# Reading the interface of a helical minibinder and a YgjP-like protein

The starting design is a 64-residue minibinder that lays two helices against a largely helical surface of its target, a bacterial YgjP-like metallopeptidase domain-containing protein.

Target sequence: MQNAKYLRHRADSWAKRLKVSPRSIRVQQMTRKWGSCSTLGTVTLAADLLRCKDSFQDFVIVHELLHLRVPNHGRLFKALLTAHIPHWRTLDLTRKA

Starting binder sequence: RSGLTIGEQEWARGKQLAALWSRLMDQYNAVAPSLSPGERRRKLREILRRLREFLAELAAAEAD

Nothing here is measured: the structures are predicted, and each binding change reflects how the predicting model rates that variant's interface.

The binder's first helix spans the site. At one end, its E10 forms a salt bridge with target R89, and its W11 rests on target P86. In the middle, binder L17 sits against target L76, A79 and L80, while binder W21 lies among target L66, R69, V70 and L80 and hydrogen bonds to the backbone of target L18. At the far end, binder S22, M25, D26 and N29 gather around target K19. The binder's second helix sets L44 against target R69, L51 and R52 against target L76, and L55 against target R75 and A79.

Each mutant is built on the best design so far, the incumbent, and compared with it. Mutations always refer to the binder.

## Y28A

Y28A is predicted to weaken binding greatly, so the starting design stays. The tyrosine, on the first helix, only grazes target R69, yet with alanine there the binder can no longer be placed reliably on the target. So light a contact does not explain the loss. The ring may instead support the binder's own fold or position its neighbors.

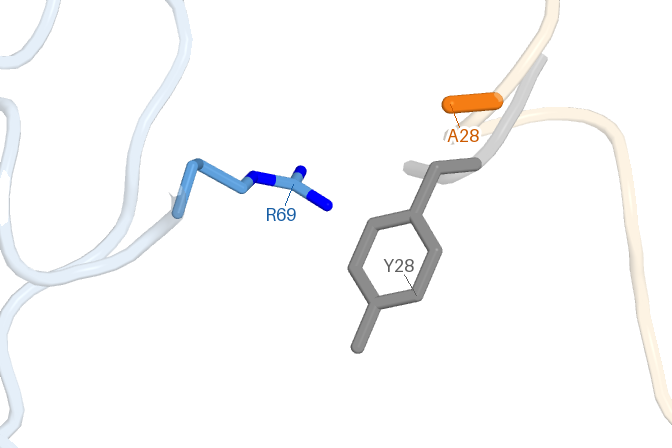
Y28A beside target R69, with the old side chain in gray, the new one in orange and the target in blue. These views use one predicted model apiece and draw its polar contacts as dashes; only those that persist from model to model count as bonds in the text.

## W11L

With W11L, computed binding goes up, and this mutant becomes the incumbent. The tryptophan near the start of the first helix lay against P86 in a target loop. Leucine keeps that contact and adds T82 on the adjoining target helix, and binder E10 now settles against T82 too. A smaller hydrophobic side chain probably lets this end of the helix fit more closely.

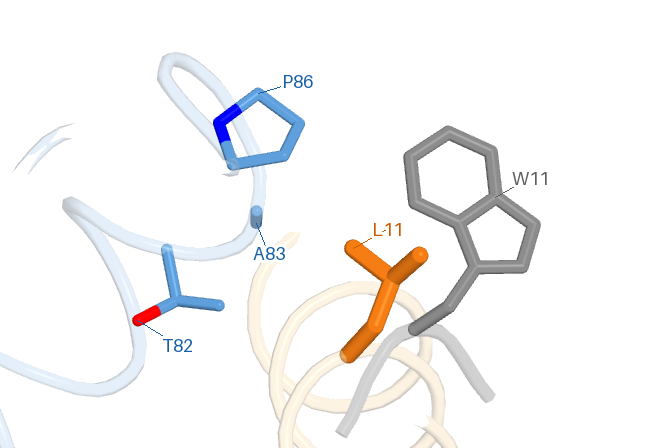
W11L with target T82, A83 and P86.

## D26E/L51I

The double mutant D26E/L51I scores far below the incumbent and is discarded. Glutamate at 26 preserves both the packing and the salt bridge with target K19, but isoleucine at 51 has only marginal contact with target L76, which leucine covered. Elsewhere, binder E10 leaves target T82, binder W21 leaves target L66, and binder S22 loses its hydrogen bond to target K19.

Both swaps look conservative, but a longer acid or a branch nearer the backbone could shift how the helices sit. Their separate effects cannot be told apart here.

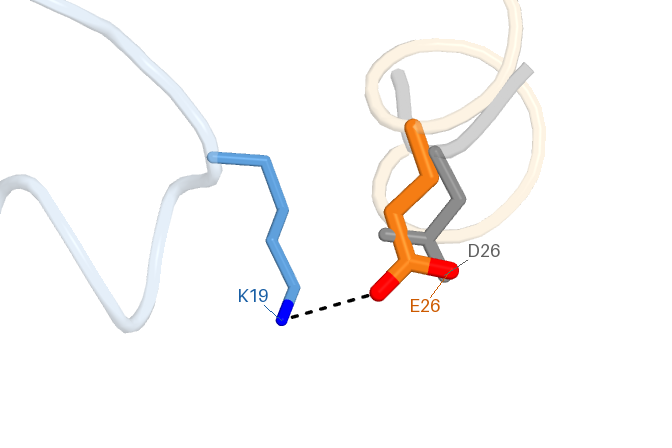
The D26E mutation next to target K19.

## S22W/L44D

S22W/L44D is computed to be unfavorable and is dropped. Tryptophan at 22 trades serine's hydrogen bond to target K19 for packing, while aspartate at 44 trades leucine's packing on target R69 for a salt bridge. Binder W21 picks up target V20, and binder L48 moves from target R69 to V70.

An exposed salt bridge competes with water and may not repay the loss of nonpolar contact along the arginine. The bulky tryptophan could equally be responsible.

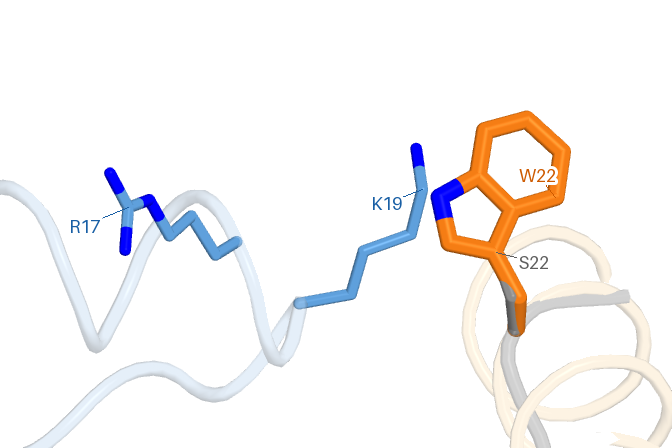
S22W alongside target R17 and K19.

## M25F/R52M

M25F/R52M leaves computed binding about where it was, and the incumbent is retained. Phenylalanine at 25 still lies against target K19 and also reaches target R69. Methionine at 52 covers target L76 as arginine did, while binder S22 loses its hydrogen bond to K19. Unless opposing effects cancel, both positions seem mainly to supply nonpolar surface, which arginine can do through its aliphatic stem.

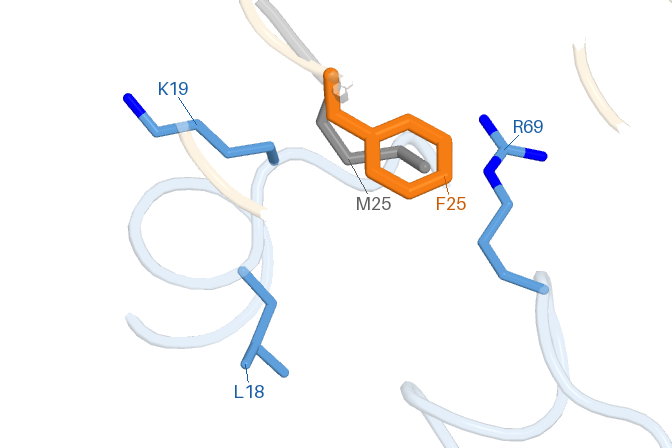
M25F among target L18, K19 and R69.

## L17Y

The modelled interface deteriorates sharply with L17Y. Leucine at this central position of the first helix touched target L76, A79 and L80, whereas tyrosine keeps only A79. Binder E10 and L11 both come away from target T82, and binder L48 from target R69. The likely reading is that a long ring with a polar tip does not fit this hydrophobic patch and pushes the binder out of place. Leucine is kept.

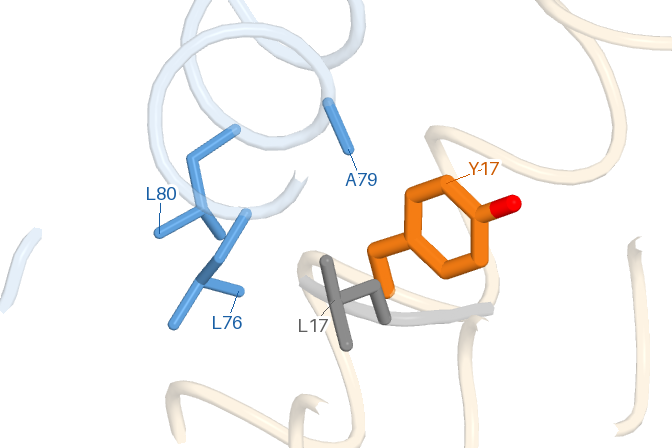
L17Y facing target L76, A79 and L80.

## M25D

M25D sends computed binding down steeply and is not carried forward. Methionine lay along target K19, and the aspartate mutant has no dependable bound arrangement from which to read contacts. An acid near a lysine might seem attractive, but much of a lysine is hydrocarbon. Since phenylalanine was tolerated here alongside R52M, position 25 appears to need a sizeable nonpolar side chain, a role that a short, charged one cannot fill.

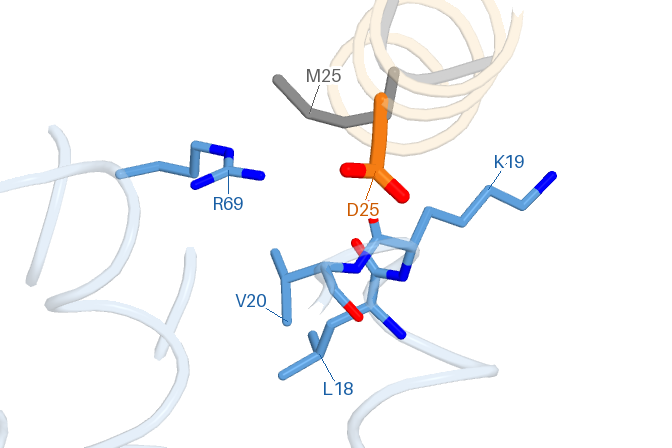
M25D laid onto the incumbent's pose, with target L18, K19, V20 and R69.

## A12N

A12N scores about level with the incumbent, which stays in place. Neither alanine nor asparagine at this first-helix position makes lasting contact with the target, so indifference is reasonable. The neighboring binder L11 loses its contact with target T82 at no evident cost.

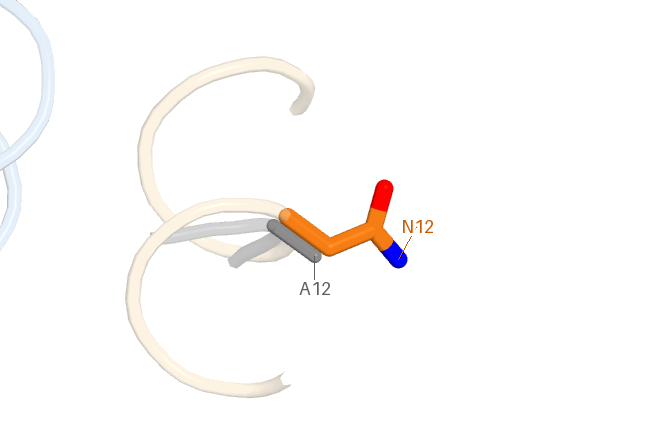
A12N, with no target residue near enough to be drawn.

## L44M/A59E

L44M/A59E is predicted to strengthen binding, and both mutations join W11L in the new incumbent. They lie toward opposite ends of the second helix. Methionine at 44 rests on target R69 as leucine did. Alanine at 59 had no consistent partner, but glutamate reaches target R75 and forms a salt bridge. The contacts of binder L11 with target T82 and of binder L48 with target R69 drop away.

The added charge pair is an appealing explanation, though the flexible methionine may also suit the arginine's stem. The two mutations arrive together, so the gain belongs to the pair.

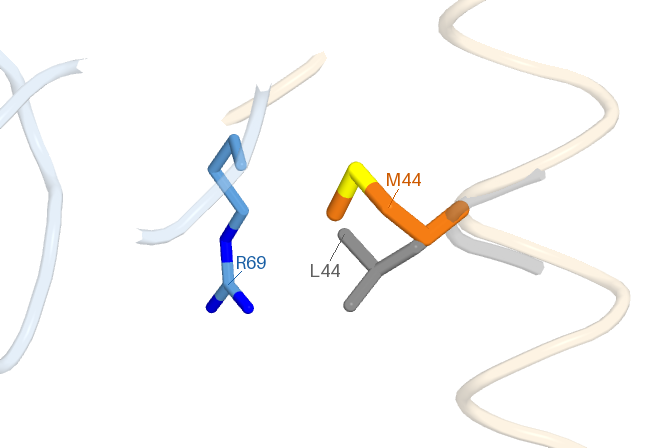
The L44M mutation against target R69.

## L48W

L48W is computed to be strongly unfavorable, leaving the incumbent unchanged. Leucine at this second-helix position only skims target R69, V70 and L76. Tryptophan presses against target R69 and P71 and hydrogen bonds to the R69 backbone, and binder M25 gains contact with R69 as well. These added contacts do not account for the result. Accommodating the large indole may carry a cost in fit that outweighs them.

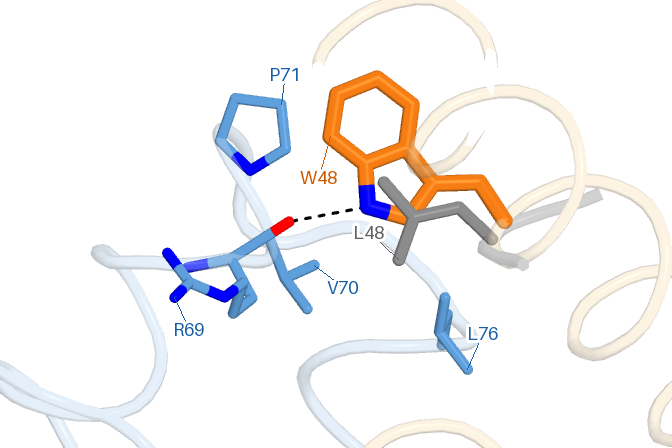
L48W with target R69, V70, P71 and L76.

## E10D

Computed binding goes down with E10D, so glutamate stays. It lay across target T82 and formed a salt bridge with target R89, whereas aspartate just brushes T82 and loses the bridge. The charge is the same and the side chain is one methylene shorter, which suggests that reach matters here.

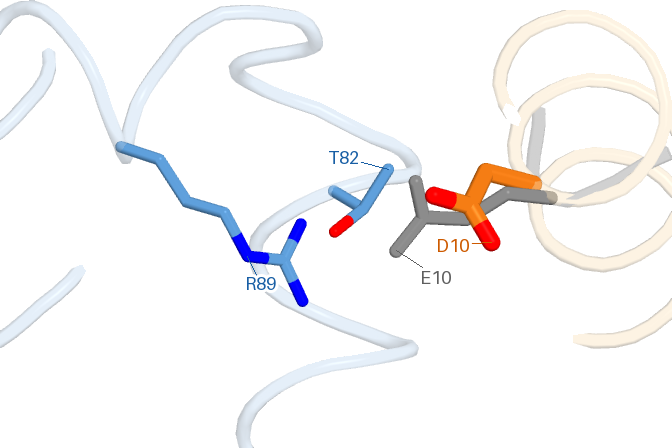
E10D near target T82 and R89.

## L17M

The L17M mutant scores below the incumbent and is set aside. Methionine faces the same target residues as leucine, L76, A79 and L80, but makes only glancing contact with each. Hydrophobicity alone is apparently not enough, and a flexible, unbranched chain may seat less well here than a compact, branched one.

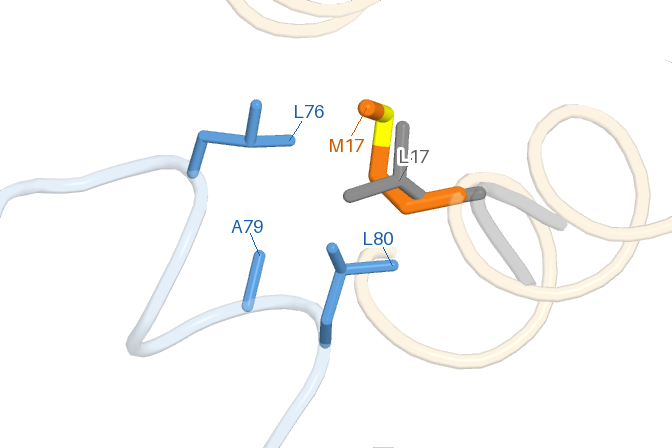
L17M opposite target L76, A79 and L80.

## L51F

L51F is predicted to weaken binding by a wide margin and is not kept. Phenylalanine retains leucine's contact with target L76 and extends to target L80, but binder L17 loses its hold on those same residues. Positions 17 and 51 approach one patch from different helices, and the ring seems to crowd its neighbor out. Isoleucine at 51 was also part of a strongly unfavorable mutant, consistent with a preference for leucine's particular shape.

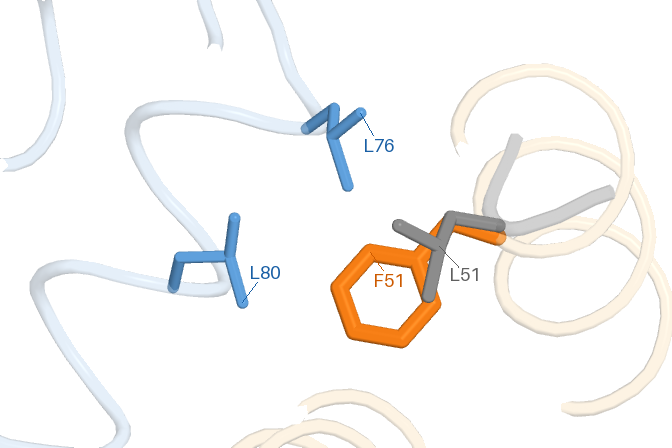
L51F beside target L76 and L80.

## E10T

With E10T, the modelled interface deteriorates, and the incumbent stands. Threonine cannot replace the salt bridge to target R89 and hardly reaches target T82. Binder M25 gains contact with target R69, evidently without making up the difference. Aspartate and threonine lose the same interactions, pointing to a need for an acid as long as glutamate.

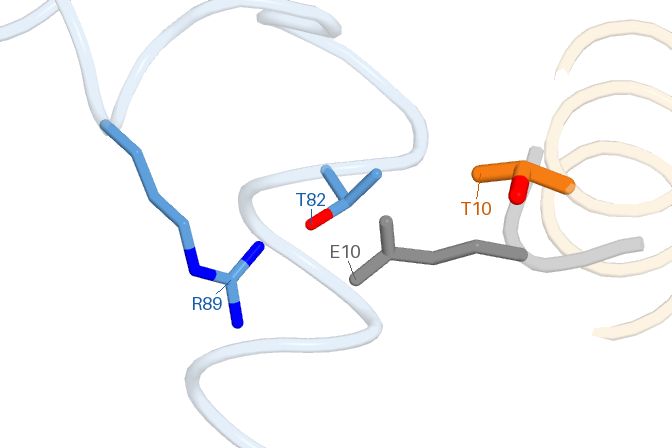
E10T with target T82 and R89.

## L17V

L17V is computed to be favorable and is carried into the incumbent. Where leucine met target L76, A79 and L80, valine packs only against L80, so the contacts alone do not explain the gain. One inference fits all the substitutions here: space is tight, the longer methionine and bulkier tyrosine fit poorly, and a small branched residue lets the surrounding interface settle.

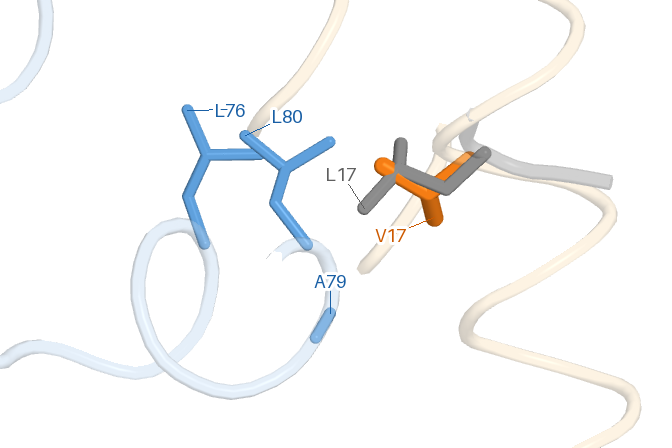
L17V with target L76, A79 and L80.

## L48W again

Made on the incumbent that now carries V17, L48W is predicted to weaken binding, and leucine stays. Tryptophan again replaces light contacts with packing on target R69 and P71 and a hydrogen bond to the R69 backbone. This time binder L55 loses contact with target L76. The penalty is less severe than before, but both backgrounds suggest that the indole gains its contacts at the expense of the overall fit.

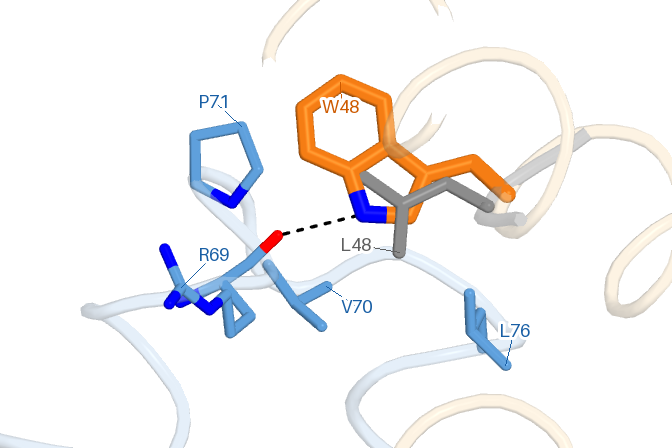
L48W shown among target R69, V70, P71 and L76.

## S22A

S22A makes no appreciable difference to computed binding, so the incumbent keeps its serine. Alanine gives up the hydrogen bond to target K19 and packs against that residue instead. The bond also disappeared in M25F/R52M without a clear penalty, so it seems dispensable, perhaps because binder D26 and N29 also engage the lysine.

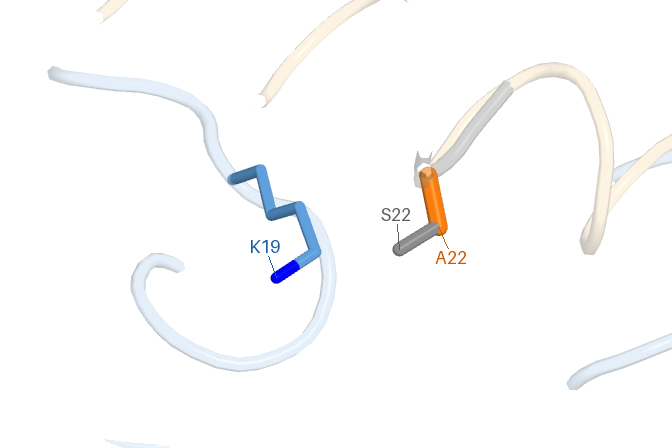
S22A next to target K19.

## W11L/L17V/L44M/A59E

The best design of the series carries W11L/L17V/L44M/A59E. Its computed binding is far above that of the starting design, and its interface is predicted with confidence.

Final binder sequence: RSGLTIGEQELARGKQVAALWSRLMDQYNAVAPSLSPGERRRKMREILRRLREFLAELEAAEAD

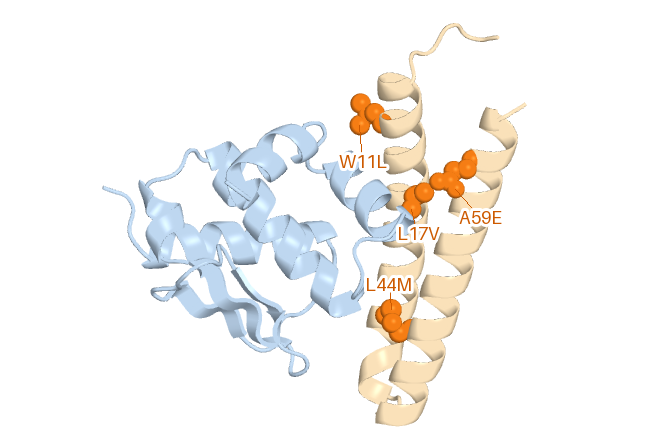
The whole final complex, with the target in pale blue, the binder in pale orange and the side chains that differ from the start as orange spheres.

## What this target wants from a binder

The predictions favor a closely fitted hydrophobic center over target L76, A79 and L80. On the binder, that means a small branched residue at 17, with valine the best of those tried, and leucine at 51. Binder L55 and W21 complete this center, the tryptophan also hydrogen bonding to the backbone of target L18, although neither is tested by mutation. Toward target T82 and P86, leucine is preferred to tryptophan at binder position 11.

Around the center, the favored design pairs acids with the target's basic residues: E10 with target R89, D26 with target K19 and E59 with target R75. The evidence is clearest for glutamate at 10, while E59 is tested only in company with M44. The stems of target K19 and R69 also offer nonpolar surface, covered by binder M25 and M44. Binder positions 12 and 52 appear more forgiving, and 22 accepts serine or alanine.

The predictions argue against aromatic bulk at binder positions 17, 48 and 51, a shorter side chain at 10, aspartate at 25, and cutting Y28 back to alanine despite its light contact. Across the series, they favor side chains that fit alongside their neighbors over those that simply touch more of the target.